# Fitting an antibody to a basic surface on an SsgA family regulator

A helical surface crowded with arginines poses a chemical problem: each guanidinium group gives up water when covered, and a binder must repay that cost while fitting the nonpolar side chains nearby. Here the surface belongs to an SsgA family sporulation/cell division regulator, and the binder is an antibody Fv. All structures and binding effects are computed, not measured.

Target: MSVVEQYARAHILTDGDLPDQDDGGAIPVVLRYDPQLDPSKVCVALPGRGGRASGSREWTFSRELLEQGLRAPAGSGEVRVWPCGRVQAVVEFHSPQGCSVVQFENKALIRFLRRTYAATAQPVAH

Starting design: VH: QVQLVQSGAEVKKPGASVKVSCKVSGYTSSIIFLHWVRQAPGKGLEWMGGFLLKLGNAIYAQKFQGRVTMTEDTSTDTAYMELSSLRSEDTAVYYCATEKMSPGGVNKFDPWGQGTLVTVSS VL: QSVVTQPPSVSAAPGQKVTISCSGSSSNIGGQYVSWYQQLPGTAPKLLIYDSKPASSGIPDRFSGSKSGTSATLGITGLQTGDEADYYCGTWDDSLDGWVFGGGTKLTVL

Predicted starting complex, target first:
């Protein structure tokens, strides 16, 4: 089983670290799944500004939350997910610095989820 | 248990369109990716695309992009595949099949519908 | 030429064993679970093998699968005349962002 890492192009609608945000186009966001670390969790990383140290803006949350949020608004802890229009979803990421709101195409999130299911450990245990 | 029942056979002229239905019952809480696969007489299986039930997203195979539309009527739990600008080469059995978008459910099509024969002839 | 290839036919006598190969690439077989489908004459395909073993308890243990690198193999032991069918491998392809089937293998039991 290997780590799944996917770059998804997304629009940051509100950025707690960059309050003066304009729509200059889609940016890369990293979607990560490590089944050896926790097979029930996914991680989303937003790009930091230049000069940010390691441990940039990352949120780890349940894969189930992401699945639920594609169908209807769902939230747990620092993360909320809801559908936006017919083919997009919005994810809120909360931190002490504020709230970042990021819009994804549903198909990018579904592609990531499919890859995480393919990376899940085998049902045969020893 | 998900069950799939498809509409009956169709005979079409070249240039027409066909719309095949697939009634879905036994829904689960998981996201269902409903696939459409066709098979010309004596030929292999050809994936056409799929539709994420309840979510409204479709993914089409490149060969069929522009000619195929996949939809759903959520009030009747019925999925549809419409293929336009029919040619004799589109004569085939058209299947729907489900993939459960969950751990242990991806990368397998189970169950399959019974198939719908579409004959395109002048 | 299909993205995933299978031999067009194989044959063996009743009681013998046979293998059917499925060759692909790192974007499909190399990175994904592979499933195998049995299609008896005049019927819809049926899921036979998922992740190297029978997909359900109704499928005999004499059907098995294996995967190595970018290739997958269906194994059938104790061949019966009722095993005469077409067999397809299938998986997702990350580069095409879509599903791929092998071209199919006709098994004849002689």
């Amino acid at each position: 089983m290997s780590v799944v890492e996917q770059y998804a192009r997304a629009h940051i609608l509100t950025d707690g670290d960059l309050p003066d945000q304009d729509d200059g186009g889609a940016i890369p966001v990293v979607l990560r799944y490590d089944p050896q670390l926790d097979p029930s969790k996914v991680c989303v990383a937003l790009p930091g500004r230049g000069g940010r140290a390691s441990g940039s803006r990352e949120w780890t949350f349940s894969r189930e939350l992401l699945e639920q949020g594609l169908r209807a608004p769902a939230g747990s802890g620092e993360v909320r997910v809801w559908p936006c229009g017919r083919v997009q979803a919005v994810v809120e990421f909360h931190s002490p610095q504020g709230c970042s709101v990021v819009q994804f195409e549903n198909k990018a999130l579904i592609r990531f989820l499919r890859r995480t299911y393919a990376a899940t450990a085998q049902p045969v245990a020893h | 248990q998900v069950q799939l029942v498809q509409s009956g056979a169709e005979v079409k002229k070249p240039g027409a369109s066909v719309k095949v239905s697939c009634k879905v019952s036994g829904y689960t809480s998981s996201i269902i990716f409903l696939h459409w696969v066709r098979q010309a007489p004596g030929k292999g299986l050809e994936w056409m695309g799929g539709f994420l039930l309840k979510l409204g997203n479709a993914i089409y195979a490149q060969k069929f992009q522009g000619r195929v539309t996949m939809t759903e009527d959520t009030s009747t739990d019925t999925a549809y595949m419409e293929l336009s600008s029919l040619r004799s080469e589109d004569t085939a059995v058209y299947y729907c099949a489900t993939e459960k978008m969950s751990p242990g459910g991806v990368n397998k099509f189970d169950p399959w519908g019974q198939g719908t024969l579409v004959t395109v002839s002048s | 030429q299909s993205v995933v290839t299978q031999p067009p036919s194989v044959s063996a006598a009743p009681g013998q064993k046979v293998t059917i190969s499925c060759s692909g690439s790192s974007s499909n077989i190399g990175g994904q679970y592979v499933s195998w489908y049995q299609q008896l004459p005049g019927t819809a395909p049926k899921l036979l093998i998922y992740d190297s073993k029978p997909a359900s308890s109704g499928i005999p243990d004499r059907f098995s699968g294996s995967k190595s690198g970018t290739s997958a193999t269906l194994g059938i032991t104790g061949l019966q005349t009722g095993d005469e069918a077409d067999y397809y491998c299938g998986t997702w392809d990350d580069s095409l962002d879509g599903w791929v089937f092998g071209g199919g293998t006709k098994l004849t039991v002689l």

HC and LC mark the antibody's heavy and light chains, each numbered sequentially. Residues without a chain label belong to the target.

## Step 1: LC G31R

LC G31, in CDR-L1, has no steady target contact. Per the model, LC G31R probably impairs recognition of the target. The variant has no reliable pose, perhaps because it brings positive charge toward an already basic surface.

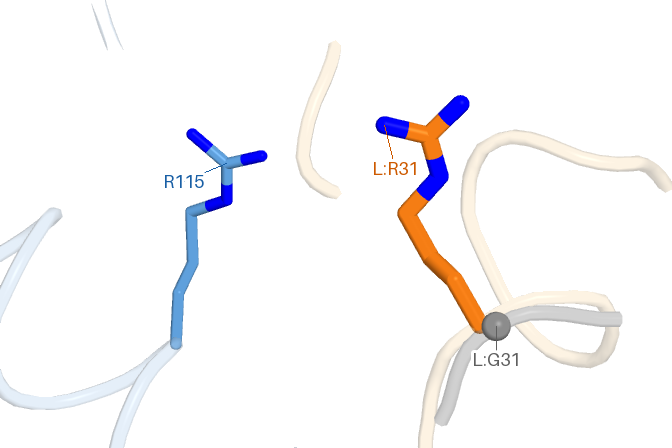
LC G31R near R115, with the old side chain gray, the new one orange and target residues blue. In every panel, a dashed line is a polar contact in that particular model; the text counts only contacts that most of the models share.

## Step 2: LC D94S

LC D94, in CDR-L3, forms a salt bridge with R115 and a backbone hydrogen bond to R111. Assuming the binder acquires LC D94S, the complex is predicted to be far less stable. No dependable pose emerges. Serine cannot form the salt bridge, which suggests that this charge anchors the loop.

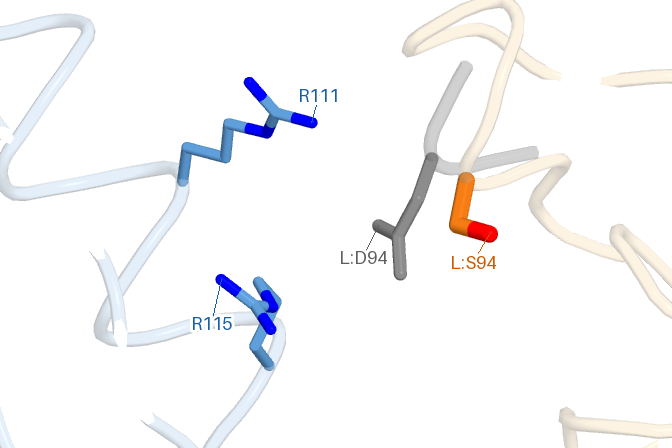
LC D94S with R111 and R115.

## Step 3: HC P103D

HC P103, in CDR-H3, rests against Y117. The HC P103D variant is predicted to bind about as well. Aspartate keeps that contact, pairs with R63 and hydrogen-bonds to T120. Desolvation or lost proline rigidity may cancel these gains, and the starting design remains the running best.

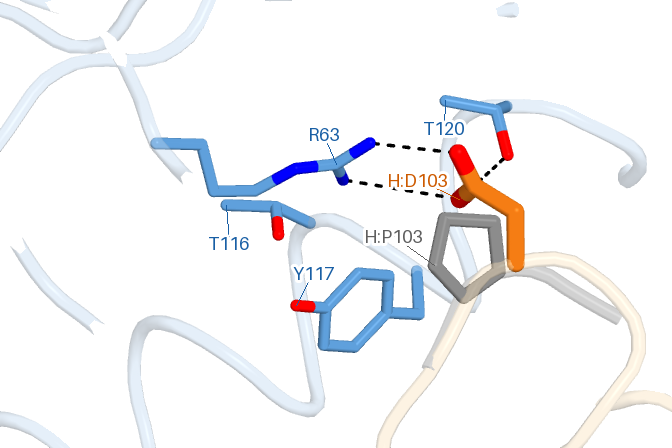
HC P103D with R63, Y117 and T120.

## Step 4: HC S30D and LC D51S

HC S30, in CDR-H1, grazes R71, while LC D51, in CDR-L2, brushes Q122 and P123. Per the model, these mutations probably leave recognition intact. LC S51 hydrogen-bonds to Q122, but HC D30 still only grazes R71. Packing gains and losses elsewhere appear to balance, and neither mutation is kept.

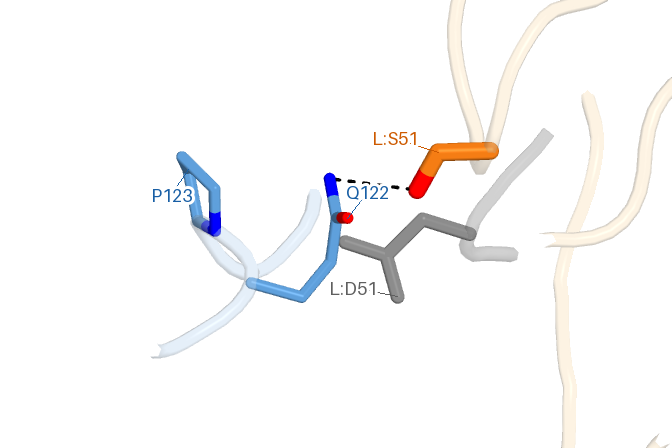
LC D51S with Q122 and P123.

## Step 5: HC S30G and HC N57D

HC S30 lies just within reach of R71, and HC N57, in CDR-H2, hydrogen-bonds to N106. Assuming the binder acquires both mutations, the modelled complex is more stable, and this becomes the running best.

HC G30 takes over the backbone hydrogen bond to R71 from HC S29. HC D57 lies against V87 and K107, and the HC A58 backbone bonds to K107. Glycine's flexibility and an acid near lysine could both help, but their effects cannot be separated.

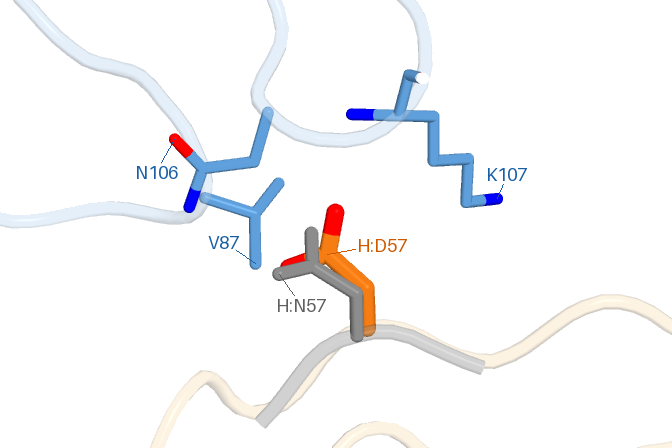
HC N57D with V87, N106 and K107.

## Step 6: HC L55T

HC L55, in CDR-H2, nestles against R71 and I110. The HC L55T variant is predicted to bind far worse and is dropped. Its pose is uncertain, but a shorter, more polar threonine plausibly leaves this nonpolar patch poorly covered.

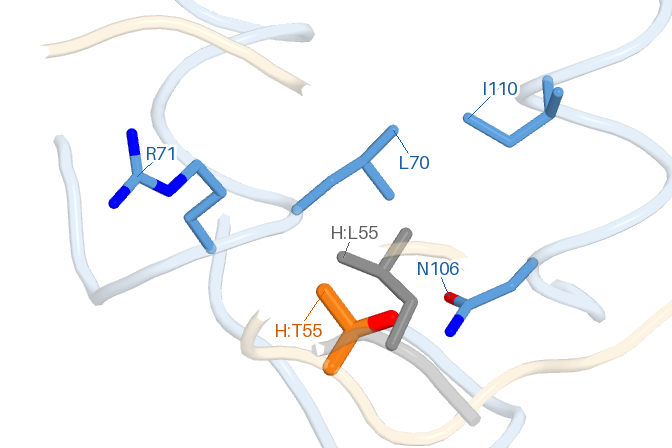
HC L55T with L70, R71 and I110.

## Step 7: HC F33Y

HC F33, in CDR-H1, only skims R114. Per the model, HC F33Y probably leaves recognition intact. Tyrosine reaches I110, while LC D94 loses its backbone bond to R111. The extra hydroxyl seems to offer no net advantage, and phenylalanine stays.

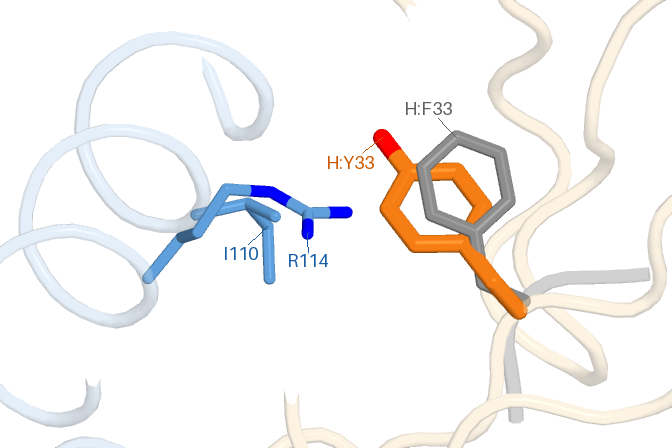
HC F33Y with I110 and R114.

## Step 8: LC Y33W

LC Y33, in CDR-L1, leans on A118 and A121. Assuming the binder acquires LC Y33W, the complex is expected to be more stable, giving a new running best.

Tryptophan keeps both contacts, extends to Q122 and P123, and hydrogen-bonds to the backbone of Y117 and A121. Its broad ring and NH donor probably suit the helix end, where backbone carbonyls are exposed.

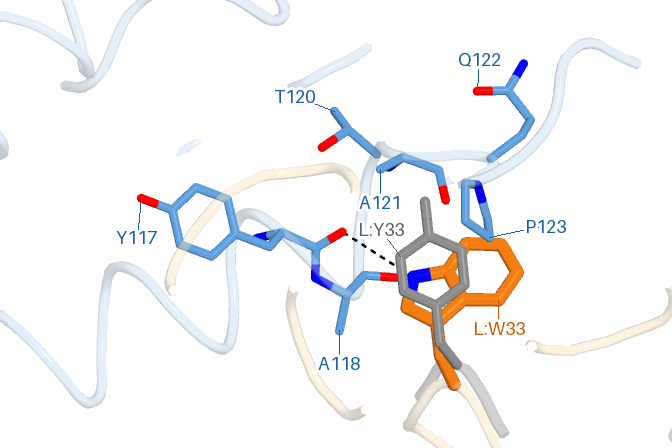
LC Y33W with Y117, A118, A121, Q122 and P123.

## Step 9: HC M101L and LC Q32D

HC M101, in CDR-H3, contacts R114 and Y117 and bonds to Y117 through its backbone. LC Q32, in CDR-L1, brushes R114 and A118. The double variant is predicted to bind better and becomes the running best.

HC L101 keeps the backbone bond and packs against I110, LC D32 settles against A118, and HC Y27 reaches R71. Better nonpolar fit or added negative charge may be responsible, but neither mutation is tested alone.

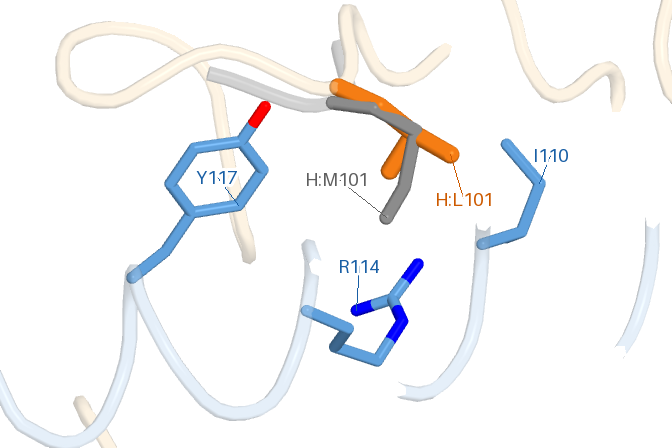
HC M101L with I110, R114 and Y117.

## Step 10: HC N107D and LC G31R

HC N107, in CDR-H3, hydrogen-bonds to R114, and LC G31 now grazes A118. Per the model, this pair probably impairs recognition severely, so it is discarded. No trustworthy pose remains to explain the loss. LC G31R was already unfavorable alone, so the result cannot be pinned on HC N107D.

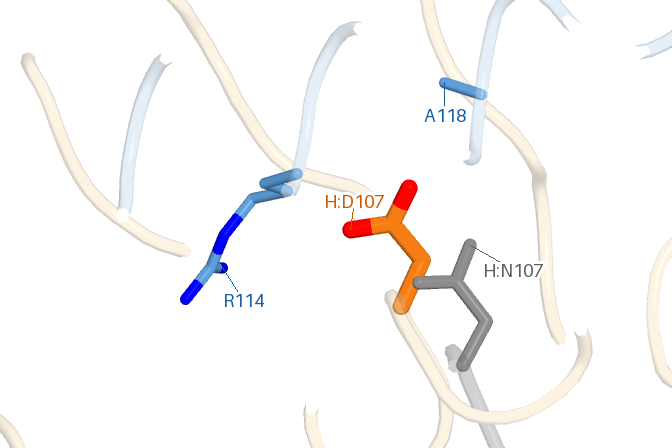
HC N107D with R114 and A118.

## Step 11: HC I32Y and LC W33Y

HC I32, in CDR-H1, has no steady target contact, while LC W33 bonds to the Y117 backbone. Assuming the binder acquires both mutations, the computed complex is less stable, and neither is kept.

HC Y32 also finds no steady partner. LC Y33 contacts A118, T120 and A121 but lacks the Y117 bond, and HC Y27 and HC G30 release R71. Given step 8, losing tryptophan is a likely contributor.

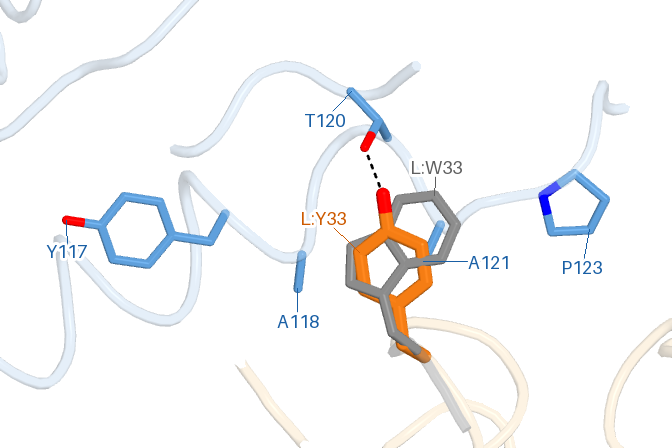
LC W33Y with Y117, A118, T120 and A121.

## Step 12: HC F109L and LC W33Y

HC F109, in CDR-H3, makes no lasting target contact, and LC W33 again holds the Y117 backbone. This variant is predicted to bind worse and is set aside.

HC L109 stays off the target, LC Y33 bonds to the A121 backbone instead, and HC I31 loses E67 and L70. The result again suggests a preference for tryptophan, although HC F109L could also disturb loop support.

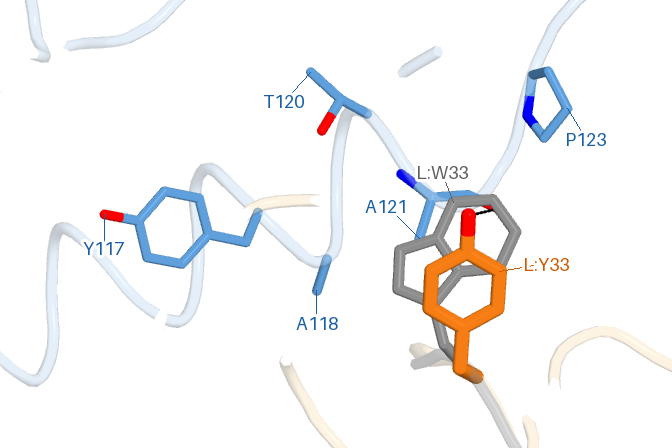
LC W33Y with Y117, A118 and A121.

## Step 13: HC E99Q and HC N107Q

Both CDR-H3 residues engage R114, HC E99 by a salt bridge and HC N107 by a hydrogen bond. Per the model, these mutations probably impair recognition greatly, and both are rejected. No credible pose results. One mutation removes a charge and the other lengthens an amide, so either could upset the grip on R114.

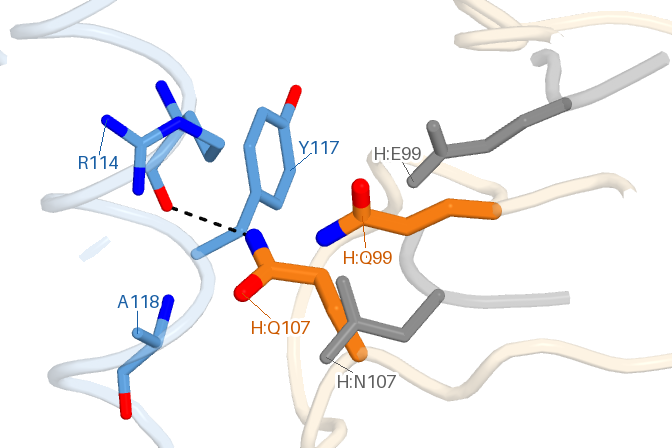
HC E99Q and HC N107Q with R114, Y117 and A118.

## Step 14: LC D97Q

LC D97, in CDR-L3, makes only glancing contact with R111. Assuming the binder acquires LC D97Q, the complex is predicted to be far less stable, so aspartate stays.

Glutamine lies against R111, but the LC D94 salt bridge to R115 disappears, as do CDR-H2 hydrogen bonds to N106 and K107. The aspartate may matter through longer-range attraction or by shaping its loop.

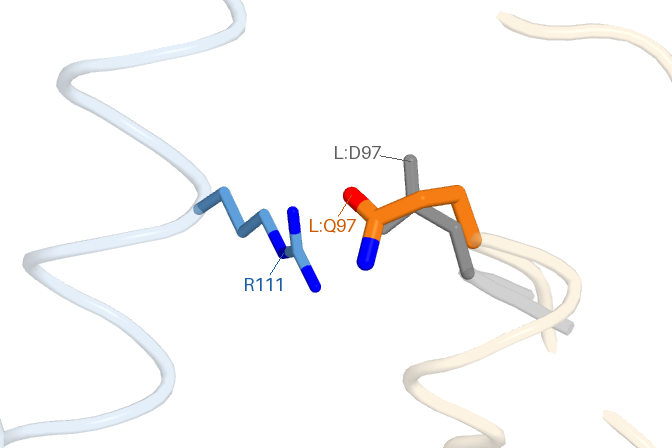
LC D97Q with R111.

## What this target wants from a binder

The overall best design comes from step 9 and carries HC S30G, HC N57D, HC M101L, LC Q32D and LC Y33W. It is predicted to bind far better than the start, with moderate confidence in the modelled interface.

Final design: VH: QVQLVQSGAEVKKPGASVKVSCKVSGYTSGIIFLHWVRQAPGKGLEWMGGFLLKLGDAIYAQKFQGRVTMTEDTSTDTAYMELSSLRSEDTAVYYCATEKLSPGGVNKFDPWGQGTLVTVSS VL: QSVVTQPPSVSAAPGQKVTISCSGSSSNIGGDWVSWYQQLPGTAPKLLIYDSKPASSGIPDRFSGSKSGTSATLGITGLQTGDEADYYCGTWDDSLDGWVFGGGTKLTVL

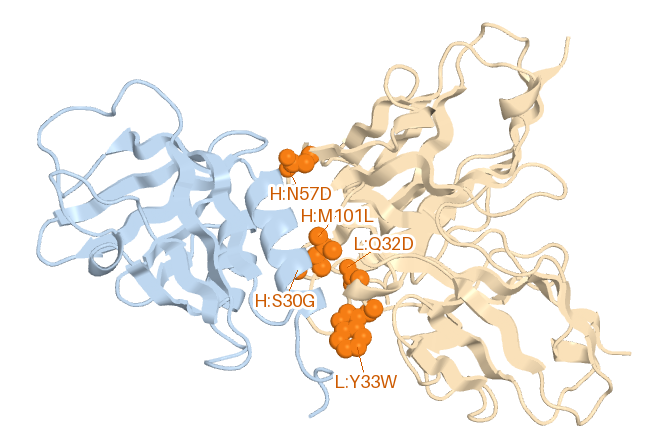
The final complex, with the target pale blue, the binder pale orange and side chains that differ from the start as orange spheres.

The predictions favor acids facing the arginines: LC D94 for R111 and R115, LC D97 nearby, and HC E99, supported by the HC N107 amide, for R114. They favor nonpolar cover for I110 from HC I31, HC L52 and HC L101, and tryptophan at LC 33 against the Y117 backbone. HC G30 with HC D57 suits the edge formed by R71, N106 and K107. Leucine is preferred to threonine at HC 55, although it has no steady contact in the final model.

They disfavor neutralizing the CDR-L3 acids, altering both polar partners of R114 together, and placing arginine at LC 31. Extra negative charge is no guarantee of improvement, since even a new salt bridge at HC 103 brings no predicted gain.